The target is large ribosomal subunit protein eL20 from a Euryarchaeota archaeon: MPMKVFRVKGTFPMGRSRKQPFEKEIAAEDEARAREILMSDLGSKHGAPRRRITIASVEEVSPAEVTSSLARAKAGIE

The starting binder is a nanobody, numbered sequentially along its chain: QVQLVESGGGLVQAGGSLRLSCAASGRTSNIYLMGWFRQAPGKERDIVAAILWASGNPYYADSVKGRFTISRDNAKNTVYLQMNSLKPEDTAVYYCNAVTYNPRTGELSGSWGQGTQVTVSS

In silico complex, binder last:
């Protein structure tokens, strides 16, 4: 099964009433799997329950954009 | 952790050809893509070409379309860049790039080679 890269954006709860935005690129075979991986990661790293995670968008990222994004992140450029 | 070793750079006259190779070693079981970037002095590192590892589907920057060909050998974990009709503006250090992923977590990782110099004289 060919892997794709998805950019997932949304929010999760952080602290009392704060909603923390997130944006993450995830390798997965489809959108449903990307959402599942993201929800498990946020639960594991931030203690965010699945029902309190809001996903605003899931978009497939082109191969060229994947490499450019990683190159900029490594160089410390936002 | 993926280690990348480039080869094939050098000095060539305008209109000439070069073939770059990049061999990946280490944790190579989940390569998403490999590709080539180049950086001229005082400029940012720009994409040249990339190839999706599983399908072999290529991508090219507009400036090299029709002149450069990217290919890969899955068995050797090696990507190639055939550069034809070279121009002085192709002069740069060419860097191999590999993007790998964790199949469990979807996390992406990028690795870079040390670079190989390509110099095109007029």
């Amino acid at each position: 099964m060919p892997m794709k890269v998805f950019r997932v954006k949304g929010t999760f709860p952080m602290g009392r009433s704060r909603k923390q935005p997130f944006e993450k690129e995830i390798a997965a075979e489809d959108e449903a799997r990307a959402r599942e991986i993201l929800m498990s990661d946020l639960g594991s790293k931030h203690g965010a329950p699945r029902r309190r995670i809001t996903i605003a968008s899931v978009e497939e990222v082109s191969p060229a954009e994947v490499t450019s994004s990683l190159a900029r992140a490594k160089a410390g450029i936002e | 952790q993926v280690q990348l070793v480039e080869s094939g750079g050098g000095l060539v006259q305008a209109g000439g050809s070069l073939r770059l190779s990049c061999a990946a070693s280490g944790r190579t079981s989940n390569i998403y893509l490999m590709g080539w970037f180049r950086q001229a002095p005082g400029k940012e590192r720009d994409i040249v070409a990339a190839i999706l590892w599983a399908s072999g589907n290529p991508y090219y920057a507009d400036s090299v379309k029709g002149r450069f060909t990217i290919s890969r050998d899955n068995a050797k974990n090696t990507v190639y860049l055939q550069m034809n009709s070279l121009k002085p503006e192709d002069t740069a250090v060419y860097y191999c790039n590999a993007v790998t992923y964790n199949p469990r977590t979807g996390e992406l990782s990028g690795s870079w080679g040390q670079g190989t110099q390509v110099t095109v004289s007029s």

All structures are computer models, and every effect on binding is predicted by scoring them, not measured.

The first design, V99L+T105L+L108K, alters CDR3 of the starting nanobody, the initial template. Val99 packs against target Leu70, Thr105 grazes target Ile26 and Ile37, and Leu108 lies on target Val5 and Glu25. Predicted affinity falls sharply, and no reliable binding mode emerges. A charged lysine may suit the nonpolar Val5 poorly, although its effect cannot be separated from the others.

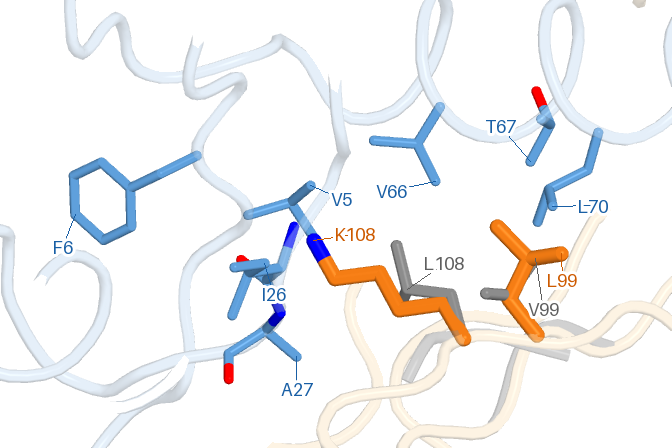
V99L and L108K overlaid on the template's pose near target Val5, Ala27 and Leu70, with old side chains gray, new ones orange and target residues blue. In every panel, a dashed line is a polar contact in that particular model; the text goes by what most predictions agree on, which may be fewer bonds.

Y101M+L108I replaces CDR3 Tyr101, which rests on target Met3 and Ala27, along with Leu108 on the target's Val5 and Glu25. This design is inferior by the score, and its placement is uncertain. Both positions remain hydrophobic, so a change in shape may be responsible.

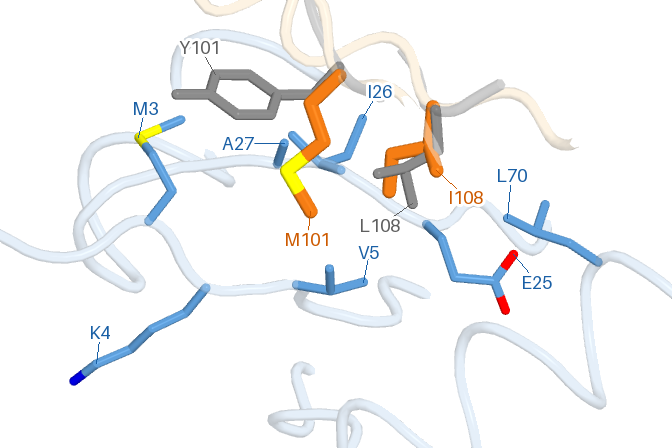
Y101M and L108I beside target Met3, Val5, Glu25 and Ala27.

R104G+L108I pairs the same isoleucine with removal of CDR3 Arg104, which only brushes target Arg33 and Ile37. The pair is predicted to improve binding and becomes the template. Ile108 keeps target Val5 and Glu25 while adding Ala27 and Leu70, binder Val99 gains target Val66, and Gly104 stays in light contact with Arg33. The branched isoleucine may fit better between the target's strands and helix, and glycine may relieve repulsion from Arg33, but neither mutation is tested alone.

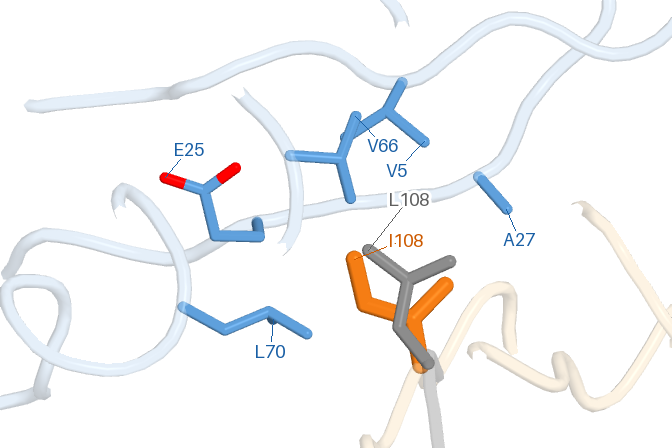
L108I among target Val5, Glu25, Ala27 and Leu70.

Y101M by itself exchanges the ring lying on target Met3 and Ala27 for a flexible thioether chain. It is expected to hurt considerably, and the model cannot settle on a pose. In this template, the broad tyrosine face probably provides packing that methionine does not replace.

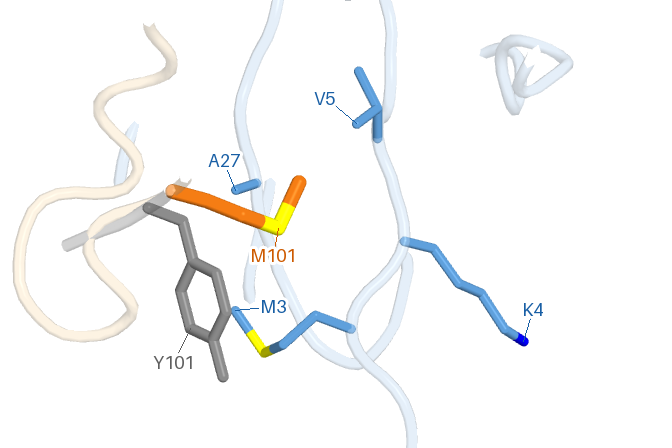
Y101M near target Met3, Val5 and Ala27.

In CDR1, Y32G removes a side chain that contacts target Val5 and Val66. The mutation is computed to be strongly unfavorable, leaving no dependable complex. Glycine likely uncovers both valines and may also loosen the loop.

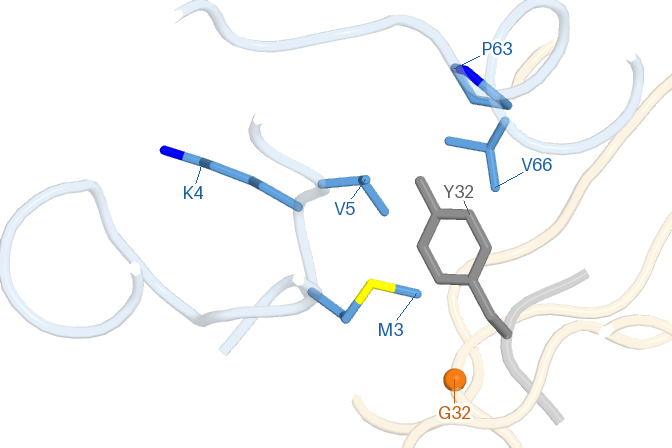
Y32G with target Lys4, Val5 and Val66.

V99Y+G104E enlarges two CDR3 residues: Val99, seated on target Val66 and Leu70, and Gly104, at the edge of target Arg33. The design is far inferior by the score and has no well-defined pose. Tyrosine may be too bulky against the helix, and any attraction between glutamate and Arg33 does not rescue the pair.

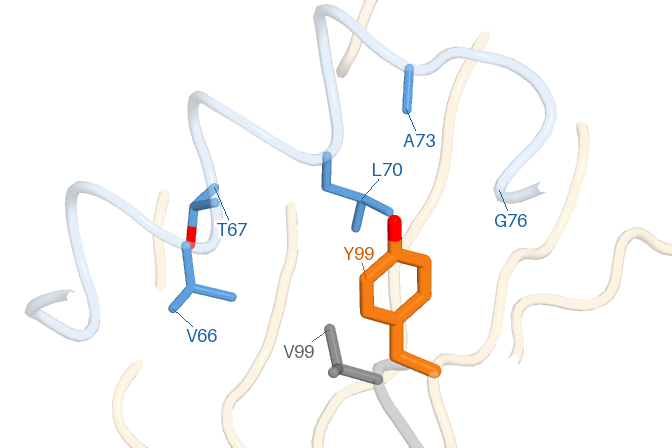
V99Y beside target Val66, Thr67 and Leu70.

L33I+N97Y+Y101H spans CDR1 and CDR3. Leu33 contacts target Pro63, Asn97 packs and hydrogen bonds with target Thr67, and Tyr101 covers target Met3 and Ala27. A large drop in predicted affinity follows, with no trustworthy placement. Replacing the small amide with a ring could break the hydrogen bond and crowd Thr67, though the other mutations may contribute.

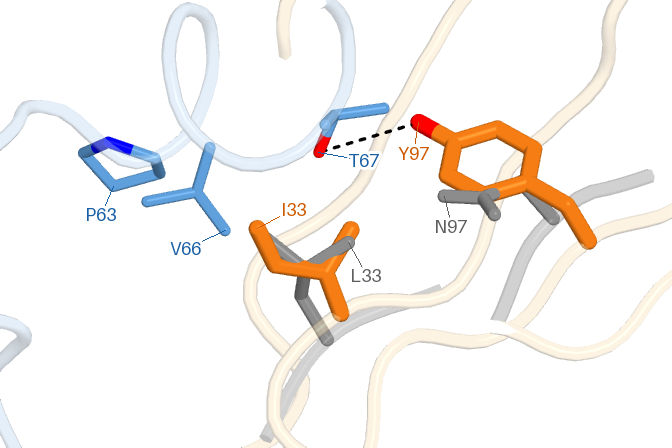
L33I and N97Y near target Pro63, Val66 and Thr67.

I108P substitutes the CDR3 residue nestled among target Val5, Glu25, Ala27 and Leu70. It is predicted to impair binding severely, and docking becomes unreliable. Proline has less reach and restricts the backbone, which may disturb the nearby main-chain hydrogen bond between binder Gly106 and target Ala27.

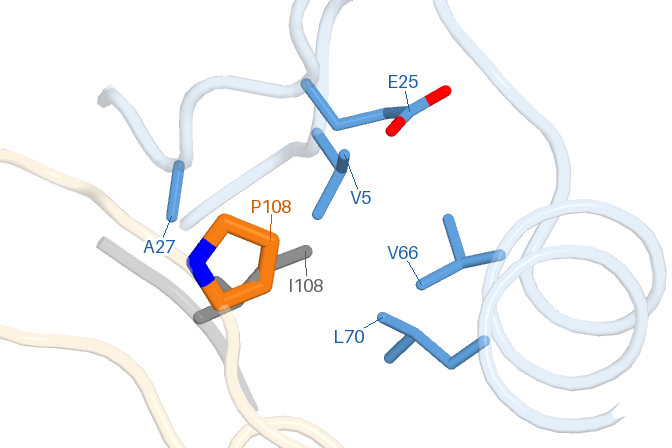
I108P with target Val5, Glu25, Ala27 and Leu70.

L33A+Y101M+G110V trims Leu33, which sits on target Pro63, replaces Tyr101 on target Met3 and Ala27, and adds a side chain to CDR3 Gly110, which skims target Leu70. Predicted affinity rises, and this design is the new template. The pose shifts: Val110 packs against target Ala71 and Lys74, Met101 retains Ala27, and Ala33 just reaches Thr67. In the framework, Glu44 forms a salt bridge with target Arg72, the Arg45 backbone hydrogen bonds to the same arginine, and Ile47 moves from target Ala64 to Ser68. Binder Tyr32 loses target Val5, and binder Phe37 loses target Thr67. Since Y101M alone was unfavorable, the gain probably depends on its partner mutations and the new seating along the helix.

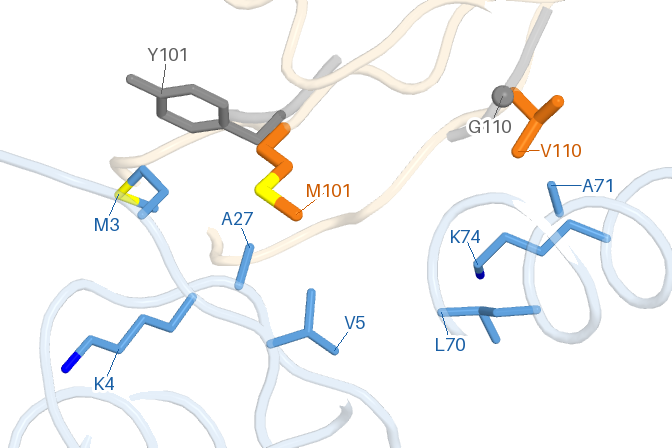
Y101M and G110V with target Met3, Ala27, Ala71 and Lys74.

M101Y+I108L+V110G restores three starting residues. In the template, Met101 touches target Ala27; Ile108 contacts target Val5, Glu25, Ile26, Ala27 and Lys74; and Val110 rests on target Ala71 and Lys74. The combination is expected to hurt greatly. Tyr101 regains target Met3, binder Tyr32 returns to target Val5, and binder Phe37 and Trp112 pick up target Ala71. However, Leu108 packs only on Val5 and Leu70, Gly110 hardly reaches Lys74, and the salt bridge to target Arg72 disappears. The three template residues together appear to support the shifted pose, which Ala33 does not seem to sustain without them.

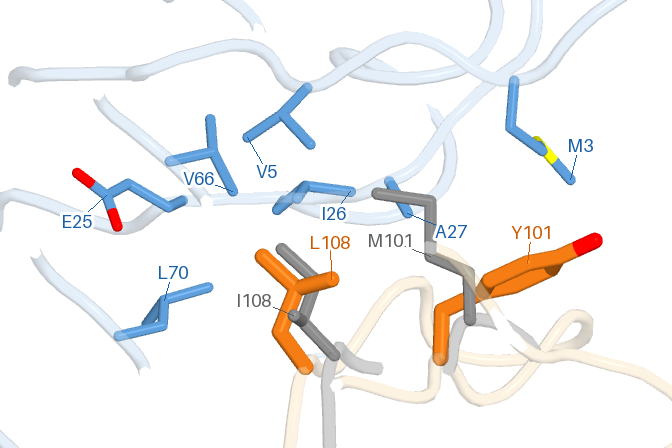
M101Y and I108L near target Met3, Val5, Ala27 and Leu70.

E107W places a large aromatic at a CDR3 position with no consistent target contact. Predicted affinity is essentially unchanged, and the template keeps Glu107. The tryptophan merely grazes target Ala27, suggesting that this side chain points mostly away from the interface.

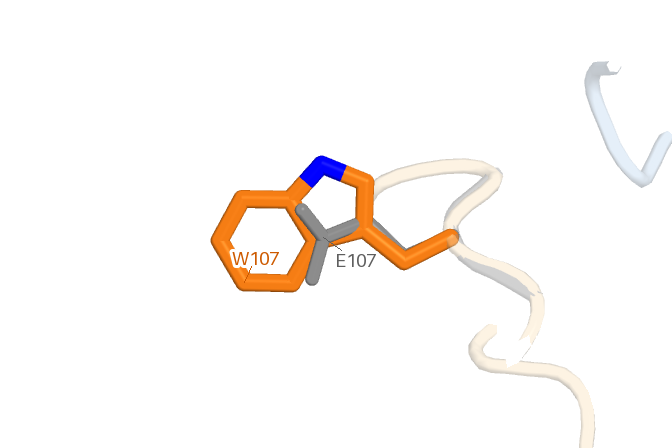
E107W, with no target residue close enough to be drawn.

V99A shortens a CDR3 residue that now makes only glancing contact with target Val66 and Ala71. It is computed to be highly unfavorable, and no convincing pose is found. Such light contacts do not explain the loss. Valine may instead help shape the loop, which would also fit the poor results of the designs carrying leucine or tyrosine here.

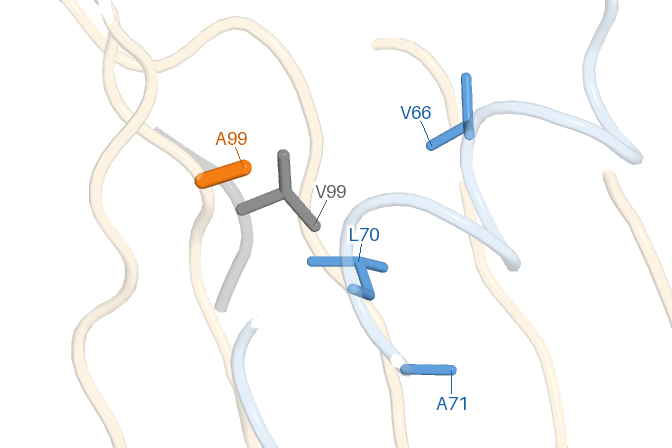
V99A beside target Val66, Leu70 and Ala71.

V110D puts a carboxylate where valine packs on target Ala71 and Lys74. Predicted affinity falls steeply, and the binder's position is left unresolved. Although the lysine offers an opposite charge, the site probably needs nonpolar packing against alanine and the lysine's hydrocarbon stem, where burying aspartate would be costly.

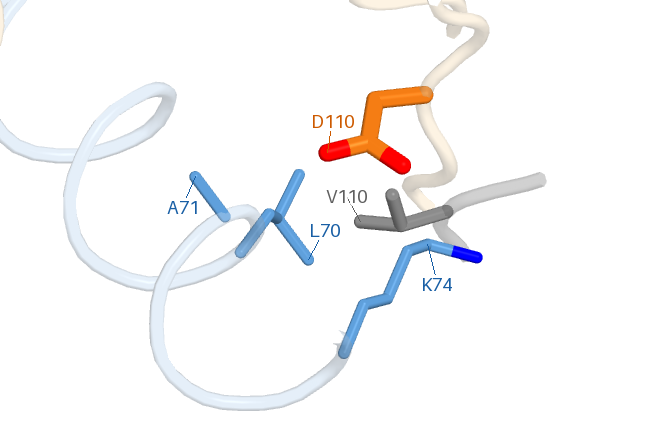
V110D with target Leu70, Ala71 and Lys74.

A50Q+P103L+E107F changes CDR2 Ala50, which contacts target Thr67, CDR3 Pro103, which lies on target Met3, and Glu107, which has no lasting partner. The design is predicted to impair binding substantially and yields no credible complex. Because position 107 tolerated tryptophan, the likelier causes are glutamine crowding Thr67 or the loss of proline's constraint on the loop.

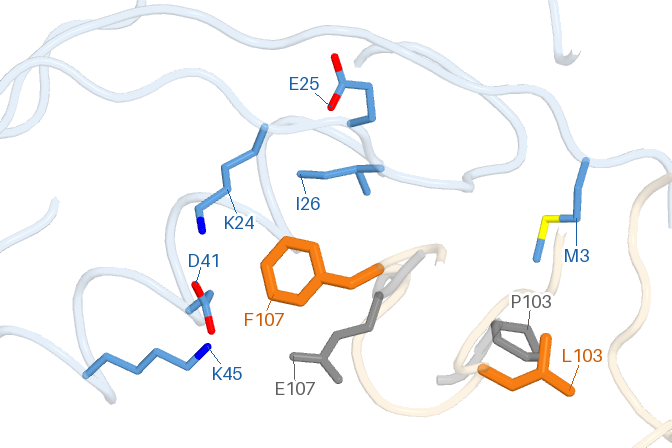
P103L and E107F near target Met3, Glu25 and Ile26.

I108P is applied to the current template, in which isoleucine spans target Val5, Glu25, Ile26, Ala27 and Lys74. It is far inferior by the score, again without a reliable pose. The matching outcome in both templates suggests that either seating needs the reach of this side chain or a backbone shape that proline disallows.

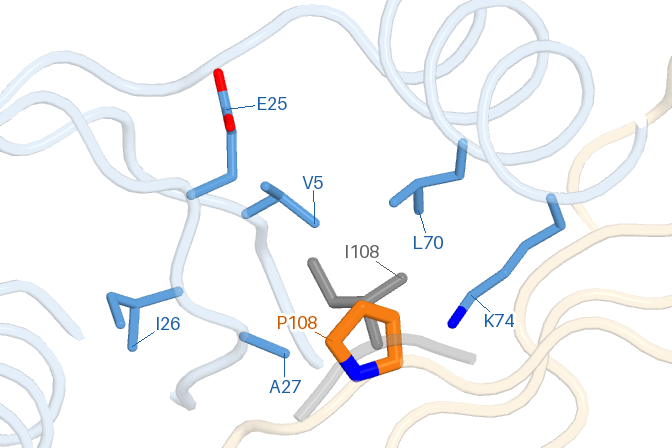
I108P among target Val5, Glu25, Ile26, Ala27 and Lys74.

T105N swaps a hydroxyl-bearing side chain for an amide at a CDR3 position in slight contact with target Ile37. The mutation is expected to help and is carried forward. Asn105 touches Ile37 just as lightly, so its contacts do not account for the gain. Asparagine readily adopts turn conformations and may better suit the loop between Gly104 and Gly106.

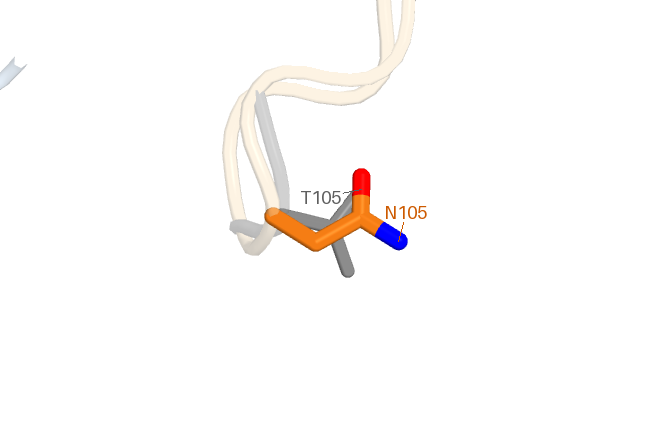
T105N, with no target residue near enough to appear.

The best design overall carries L33A+Y101M+R104G+T105N+L108I+G110V. It is far superior to the starting nanobody by the score, and its interface is modelled with confidence.

Its sequence is: QVQLVESGGGLVQAGGSLRLSCAASGRTSNIYAMGWFRQAPGKERDIVAAILWASGNPYYADSVKGRFTISRDNAKNTVYLQMNSLKPEDTAVYYCNAVTMNPGNGEISVSWGQGTQVTVSS

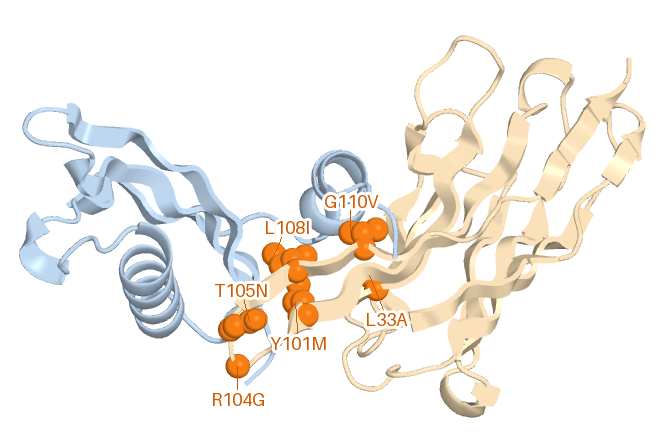
The whole final complex, with the target pale blue, the binder pale orange and side chains that differ from the start as orange spheres.

The predictions favor a binder that covers both the target's strand surface around Val5 and Ala27 and its helical stretch from Pro63 to Lys74. On the strand side, CDR3 supplies nonpolar packing: a branched Ile108 against target Val5, Glu25, Ala27 and Lys74, Met101 against Val5 and Ala27, and Pro103 against Met3. Methionine is favored only alongside Ala33 and Val110. The backbones of binder Gly104 and Gly106 hydrogen bond to target Arg33 and Ala27, respectively, with asparagine preferred to threonine between them.

Along the helical stretch, the models favor the ring of Tyr32 on target Val66, a small Ala50 on Thr67 and a compact hydrophobic Val110 on Ala71. Binder Leu52 and Tyr59 cover target Pro63, Phe37 and Ile47 meet Ser68, and Trp112 rests on Ala75. Target Arg72 takes salt bridges from framework Glu44 and Asp46 and a backbone hydrogen bond from Arg45, although these binder positions were never varied.

The clearest changes to avoid are glycine at binder position 32, alanine at 99, proline at 108 and aspartate at 110. Larger residues at 50, 97 or 99 and lysine at 108 are also suspect, but appear only in combinations. Tryptophan at position 107, which scarcely reaches the target, brings no predicted benefit.